# Substitutions in a nanobody against a bacterial redoxin

The target is a redoxin from Gammaproteobacteria, possibly one domain of a larger protein.

Target sequence: MTKRNLIRWMAAALFVPGLLIGSATFAKTETLNGPAPDFKLPMAGKKVLKLSDLKGDVVMINFWASWCGPCREEMPLIEGIYQKYKKLGFTVYGVNVDANPKDAQQLLKETGVSFPVGYDTKNKVSELYKVDSMPSTVMVDRKGNMRFLHRGYKPGYEQDYEKQIRQLIRE

Starting nanobody: EVQLVESGGGLVQAGGSLGLSCSASGLISRILYMGWYRQAPGKQREFVARILSNGSTGYADTVKGRFTISRDNAKNTVYLQMNSLKPEDTAVYYCSSRLENGGRYWGQGTLVTVSS

Structure prediction before any mutation:
Amino acid sequence: MTKRNLIRWMAAALFVPGLLIGSATFAKTETLNGPAPDFKLPMAGKKVLKLSDLKGDVVMINFWASWCGPCREEMPLIEGIYQKYKKLGFTVYGVNVDANPKDAQQLLKETGVSFPVGYDTKNKVSELYKVDSMPSTVMVDRKGNMRFLHRGYKPGYEQDYEKQIRQLIRE
Amino acid sequence: EVQLVESGGGLVQAGGSLGLSCSASGLISRILYMGWYRQAPGKQREFVARILSNGSTGYADTVKGRFTISRDNAKNTVYLQMNSLKPEDTAVYYCSSRLENGGRYWGQGTLVTVSS
């Protein structure tokens, strides 16, 4: 597991020696490499979405569950990102891991999200991606390669999502 | 429903050129943007080109500089001009449309064969 240190204190500030210049900033994300494992999941309305059919787009794969408080917190923010970038070659593939899709559908109604959601009721896709945190977010580039992994959600992560999405769209 | 109809495939010699077109009909208001994919025998379908709603284009590395995607919004038609064709460009070419709901429609495909 590779961690990336982001140092954002390049502002030219002159400070006393006791200031913690050079303190490592913990990376909120992991850098990934290699092709995203392909999968297809049923969606609402008897539709099926296969990940490999999205090549050419930047894809945010977002693993979530209805019982997950941080998932509920980030979903409206991810929807905003989806609306902003969907016409620019970006999509979200929400992967819901609830055993009962009705629980997922209730949360989708409450948050008002419009991005695509596939139902992984047997946890085959979450197991394929070795998901160990809820939510988990994987950024996939236009060529279908995994680039970034985010475990969990805390306020502020959505800014990193957007920065990464802008980077990948421009490639 | 969105319907996509490709045309323009055929046999062409290496170094030659071919133009493909794809007309969209039906619920076209749901289309975010359109593009082209291709599938060679025994291979996975791969991205070739897309044109976004703002006119921005993108290409697979293997076709950059040789292929050009364009569109005519009045006719709901996208085009793929293929120049300097190589035998490895031989494939069934599919028009695709990306929809607001995350789905993607595909045409039936048009065969392009590039002979050496």

The site combines charged target residues, including D53, K55, D57, K86 and K87, with hydrophobic ones such as L54 and L88. Numbering runs sequentially along each chain, without an antibody scheme. All structures and binding effects here are computed, and none is measured. Each mutant is built on the working design, the best so far, and compared with it.

1. Does the R50L/S53P/R98H/Y105G mutant hold on to the target more tightly? Seemingly not; its predicted grip loosens, and it has no reliable pose. The binder's R98, in CDR3, had a salt bridge to target D57 and a hydrogen bond to T91, which a shorter histidine may struggle to keep. CDR2 also changes, so no single substitution can be blamed.

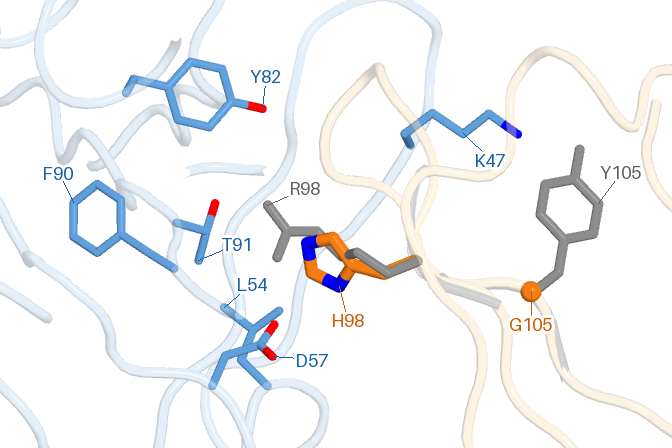
R98H and Y105G overlaid on the earlier pose near target K47, D57 and T91, with old side chains gray, new ones orange and target residues blue. Only one of the repeated predictions is pictured each time, with dashes for its possible hydrogen bonds; the text counts only contacts that most of the models share.

2. Can L32->W be regarded as beneficial for engaging the target? No, it is predicted to be detrimental. This CDR1 leucine rests against target K86 and K87. Tryptophan can lie along lysine side chains, but this mutant cannot be placed with confidence, so the cause is unclear.

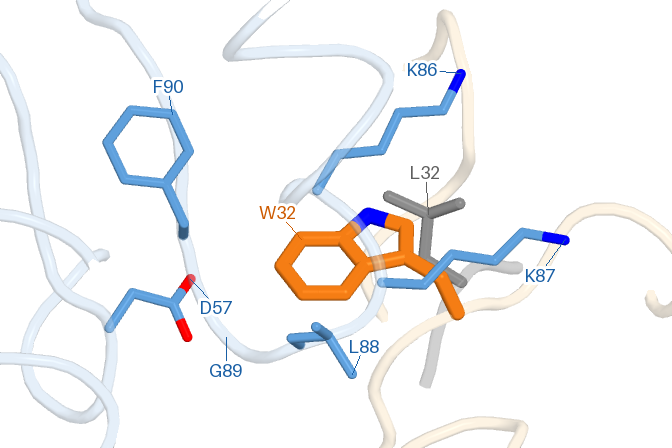
L32W overlaid on the earlier pose beside target K86 and K87.

3. Would ordering Y33R/L52T/N54S/G102D give me a better binder? No, the prediction is a worse one, with an uncertain pose. The binder gives up Y33 in CDR1, which hydrogen-bonds to target D57 and lies against G89, and L52 in CDR2, which meets target L88. Losing either packing surface could matter; the other two positions only graze the target.

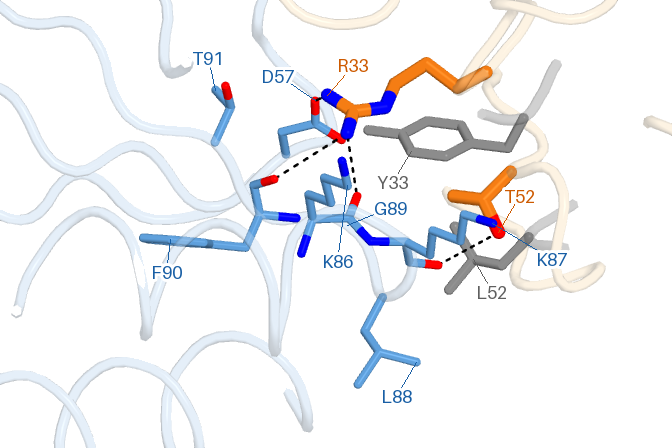
Y33R and L52T near target D57, L88 and G89.

4. Does R98->N compromise recognition of the target? Yes, predicted recognition suffers, and no dependable pose emerges. Asparagine has neither the charge to pair with target D57 nor arginine's reach toward T91, which suggests this position needs a long hydrogen-bond donor.

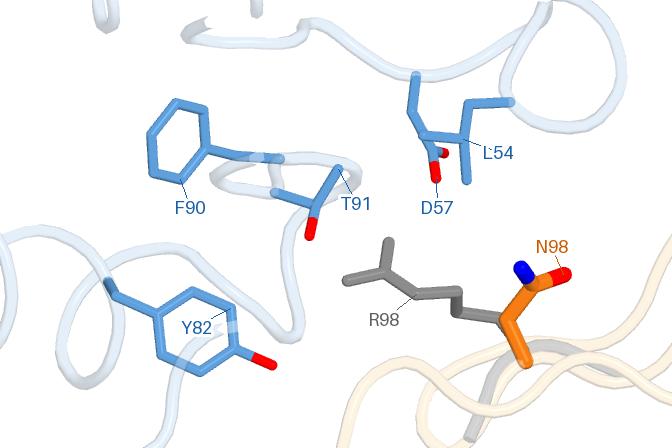
R98N overlaid on the earlier pose near target D57, Y82 and T91.

5. Does R104->Y cost us anything in binding? No cost; predicted binding holds about level. The CDR3 arginine had a salt bridge to target D57 and a hydrogen bond to the D53 backbone. Tyrosine instead hydrogen-bonds to D57 and leans on target L54, apparently an even trade. The working design keeps arginine.

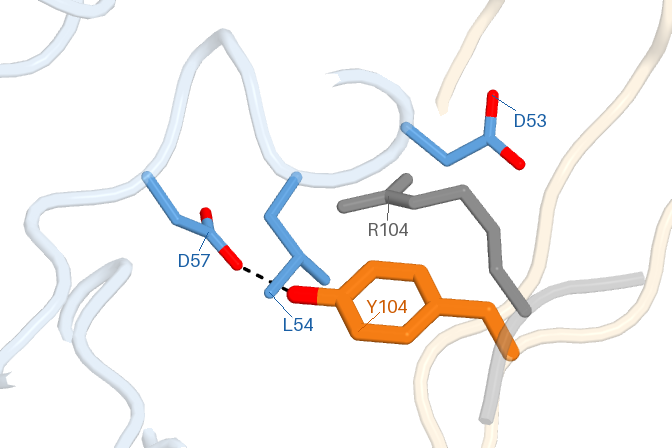
R104Y beside target D53, L54 and D57.

6. Is the G103->L mutant a weaker or stronger partner? Stronger, the prediction says. This CDR3 glycine made no lasting contact, whereas leucine settles against target M43 and K47, probably covering hydrophobic surface that had gone unused. The binder's R98 also trades its packing on target T91 for a hydrogen bond to Y82. L103 joins the working design.

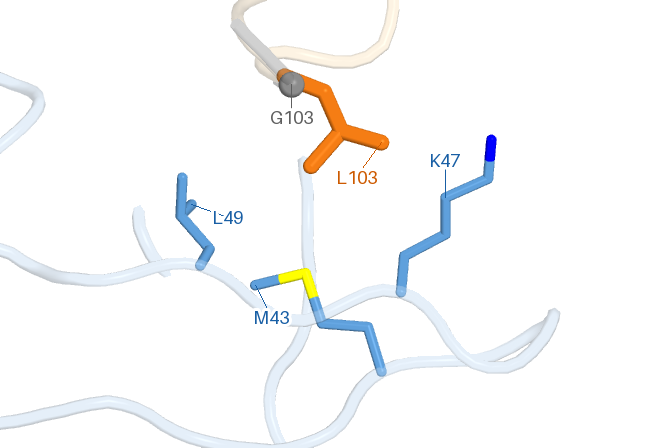
G103L beside target M43, K47 and L49.

7. Does the R98H/L99F/L103Y/Y105W mutant grip the target more tightly? Seemingly not; its predicted hold is far looser, with no trustworthy pose. This CDR3 rewrite replaces R98, which bonds to target D57, Y82, F90 and T91, and enlarges the leucine resting on M43. It also replaces the binder's Y105, now hydrogen-bonded to target K47. Any of these could contribute.

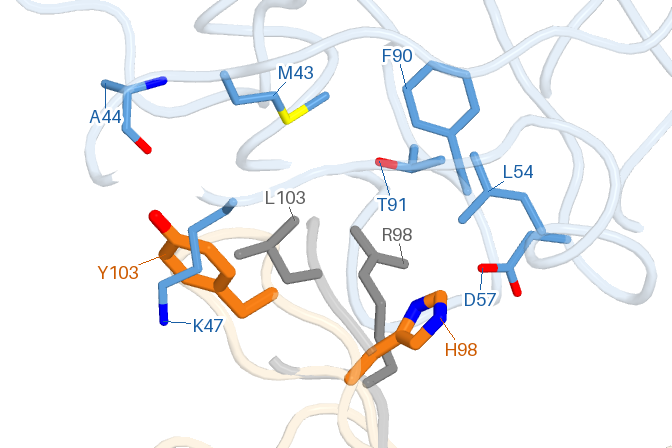
R98H and L103Y overlaid on the earlier pose near target M43, K47, D57 and T91.

8. Is N101->D beneficial for engaging the target? Yes, it is predicted to help. Both residues at this CDR3 position only brush target Y82, S114 and P116, but aspartate also comes near target K47. Charge attraction is plausible, though the contacts alone explain little. Elsewhere, the binder's Y33 gains packing on target D57, while R98 and E100 lose hydrogen bonds to Y82. D101 is carried forward.

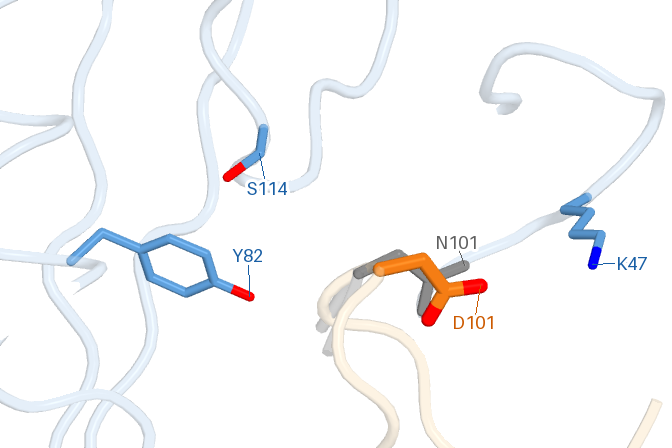
N101D near target K47, Y82 and S114.

9. Would ordering L32W/N54D/S56G/R104Y get me a better binder? Yes, a better one is predicted. The binder's W32 lies against target K86 and K87, as leucine did, and Y104 packs on L54 and D57 while hydrogen-bonding to the latter. The two CDR2 substitutions make little or no contact. Target D57 loses its salt bridges to binder positions 98 and 104 but gains one to R50, which also bonds to the target's G56 backbone. Tried alone earlier, W32 hurt and Y104 made no real difference, so context may matter and no one substitution earns the credit. All four enter the working design.

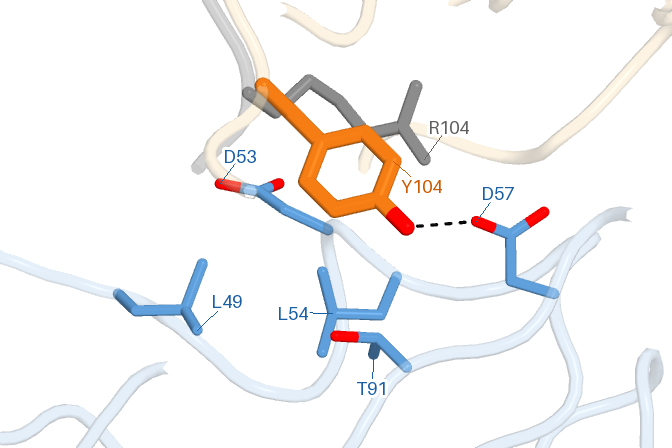
R104Y among target L49, D53, L54, D57 and T91.

10. Does Y33->V compromise recognition? Yes, severely in the prediction, and the pose becomes uncertain. The tyrosine hydrogen-bonds to target D57 while lying against K87 and G89. Valine has no hydroxyl and much less surface, so it probably fills neither role.

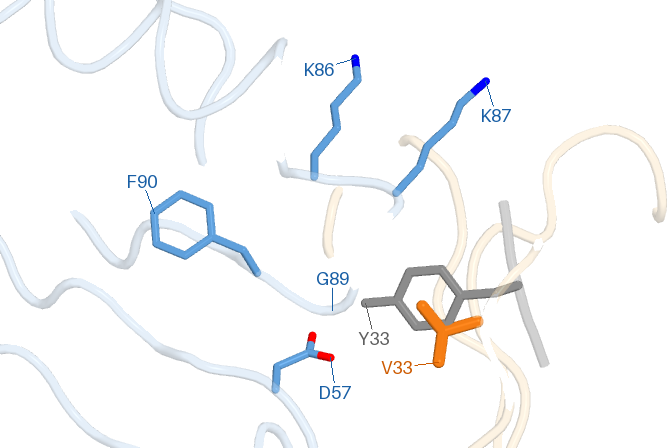
Y33V near target D57, K87 and G89.

11. Does W32->D cost us anything in binding? Yes, a great deal of predicted binding is lost. Aspartate forms a salt bridge with target K86 and still touches K87, while the binder's R98 regains its salt bridge to D57 but loses hydrogen bonds to Y82 and T91. An exposed charge pair may be a poor replacement for broad packing along the lysines.

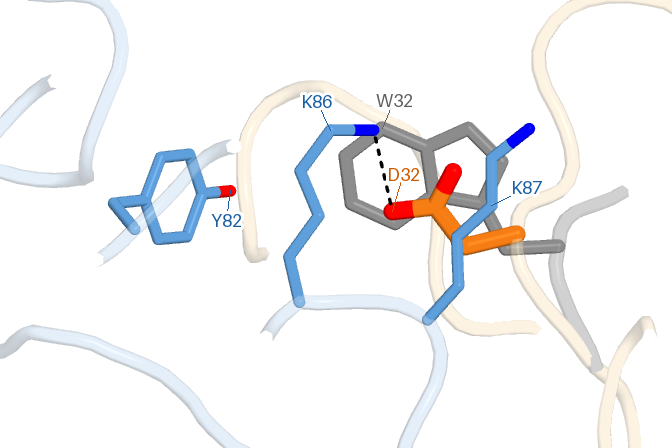
W32D beside target Y82, K86 and K87.

12. Is the W32->H mutant a weaker or stronger partner? Much weaker, it appears from the prediction, which finds no convincing pose. Histidine keeps an aromatic ring but is smaller and more polar. Like the aspartate result, this suggests that target K86 and K87 suit a hydrophobic neighbor.

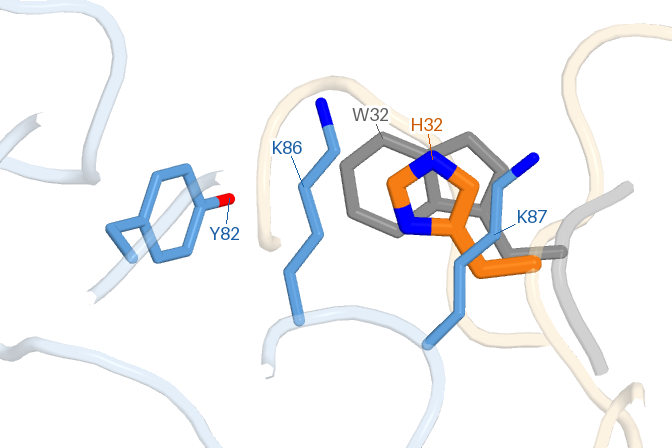
W32H beside target Y82, K86 and K87.

13. Does the L52F/R98D/Y104S/Y105N mutant hold on more tightly? Seemingly not; its predicted grip is far weaker and its placement unreliable. The binder loses R98's hydrogen bonds to target Y82, T91 and the K86 and F90 backbones, and puts a negative charge near target D57. It also loses the Y104 ring and enlarges the residue facing target L88. These effects cannot be separated.

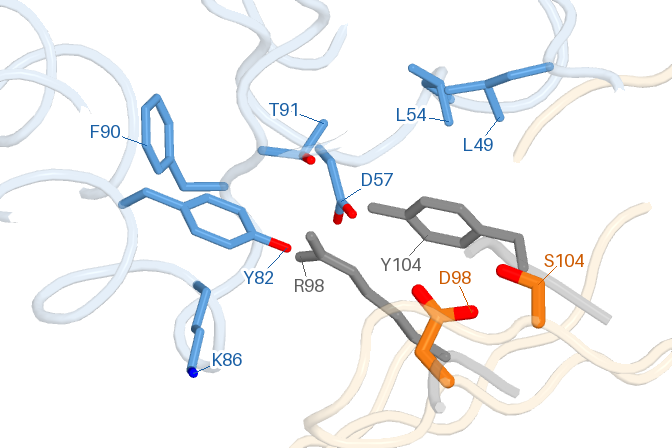
R98D and Y104S overlaid on the earlier pose near target L54, D57, Y82 and T91.

14. Can L52->N be counted as beneficial? No, it is predicted to be very detrimental. Asparagine still touches target L88, and the binder's W32 and R50 even add contacts with target Y82 and G89, so lost contacts do not explain the drop. A polar amide may simply be a poor partner for a leucine.

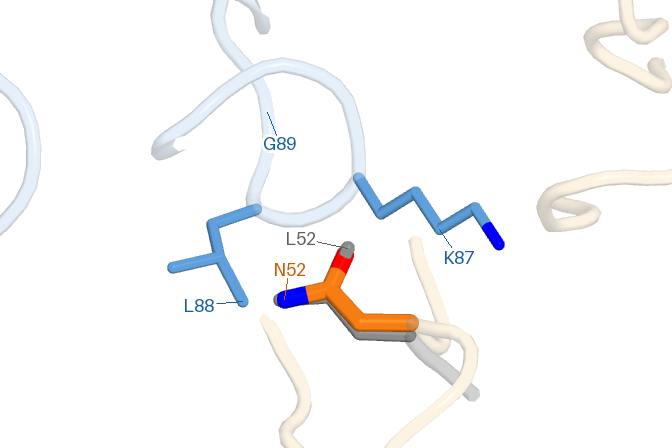
L52N beside target K87, L88 and G89.

15. Would ordering R50K/G102T/Y104N/Y105V give me a better binder? No, a far worse one is expected, without a credible pose. Lysine keeps the charge of the binder's R50 but may not bridge target D57 and the G56 backbone as arginine does. The Y104 ring on target L54 goes too, so the cause remains open.

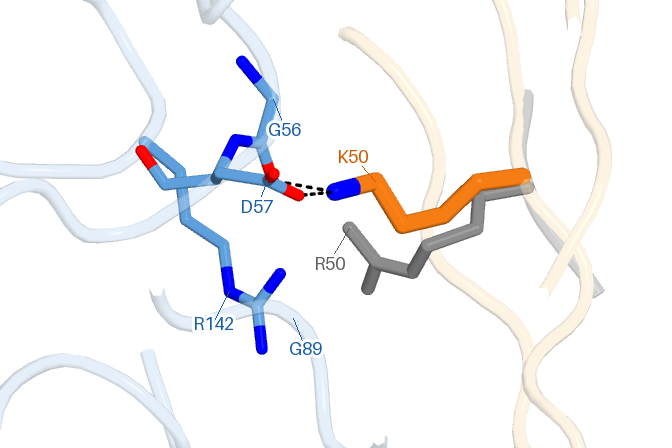
R50K near target G56, D57, G89 and R142.

16. Does R50->S compromise recognition? Yes, predicted recognition declines. Serine removes a like-charge approach to target R142, but also the bonds to D57 and the G56 backbone. The pose shifts: serine bonds to the target's K87 backbone, and the binder's Y37 takes over from Y33 in hydrogen-bonding to D57. Arginine's bonds seem worth the nearby repulsion.

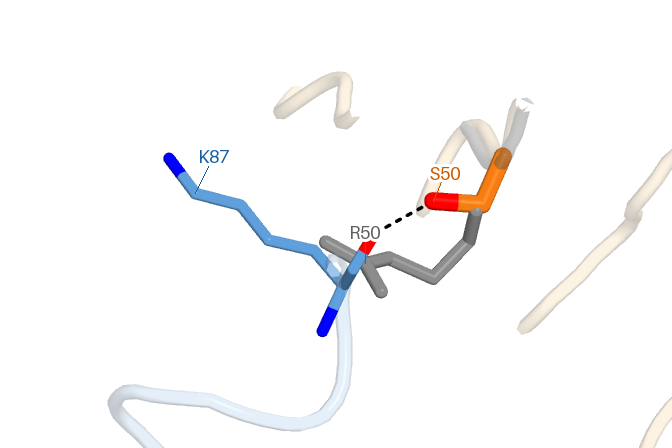
R50S near target K87, with the old binder overlaid on the new pose.

The best design overall comes from mutant 9 and carries L32W/N54D/S56G/N101D/G103L/R104Y. It is predicted to bind far better than the start, with moderate confidence in the modelled interface.

Final nanobody: EVQLVESGGGLVQAGGSLGLSCSASGLISRIWYMGWYRQAPGKQREFVARILSDGGTGYADTVKGRFTISRDNAKNTVYLQMNSLKPEDTAVYYCSSRLEDGLYYWGQGTLVTVSS

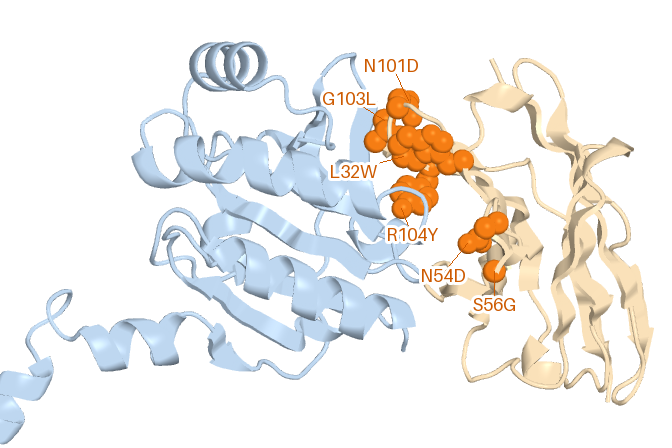
The whole final complex, with the target pale blue, the binder pale orange and side chains that differ from the start as orange spheres.

For this target, the predictions favor surrounding its D57 with hydrogen-bonding partners: binder Y33, R50 and Y104, although arginine at 104 did about as well in the starting design. They also favor a long arginine at binder position 98, reaching target Y82, T91 and nearby backbone.

Around this polar core, they favor hydrophobic cover: binder L52 on target L88, L103 on target M43, K47, L49 and P116, and, in the final combination, W32 along target K86 and K87. An acidic binder residue at 101 is favored too, and ends up paired with target K47. The framework adds contacts that no mutant tests, with binder R45 and W106 on target D53, Y37 and F47 on K55, and D61 on K143.

The predictions argue against shortening binder residues 33, 50 or 98, and against small polar side chains at 32 or 52, even when the swap offers a new salt bridge.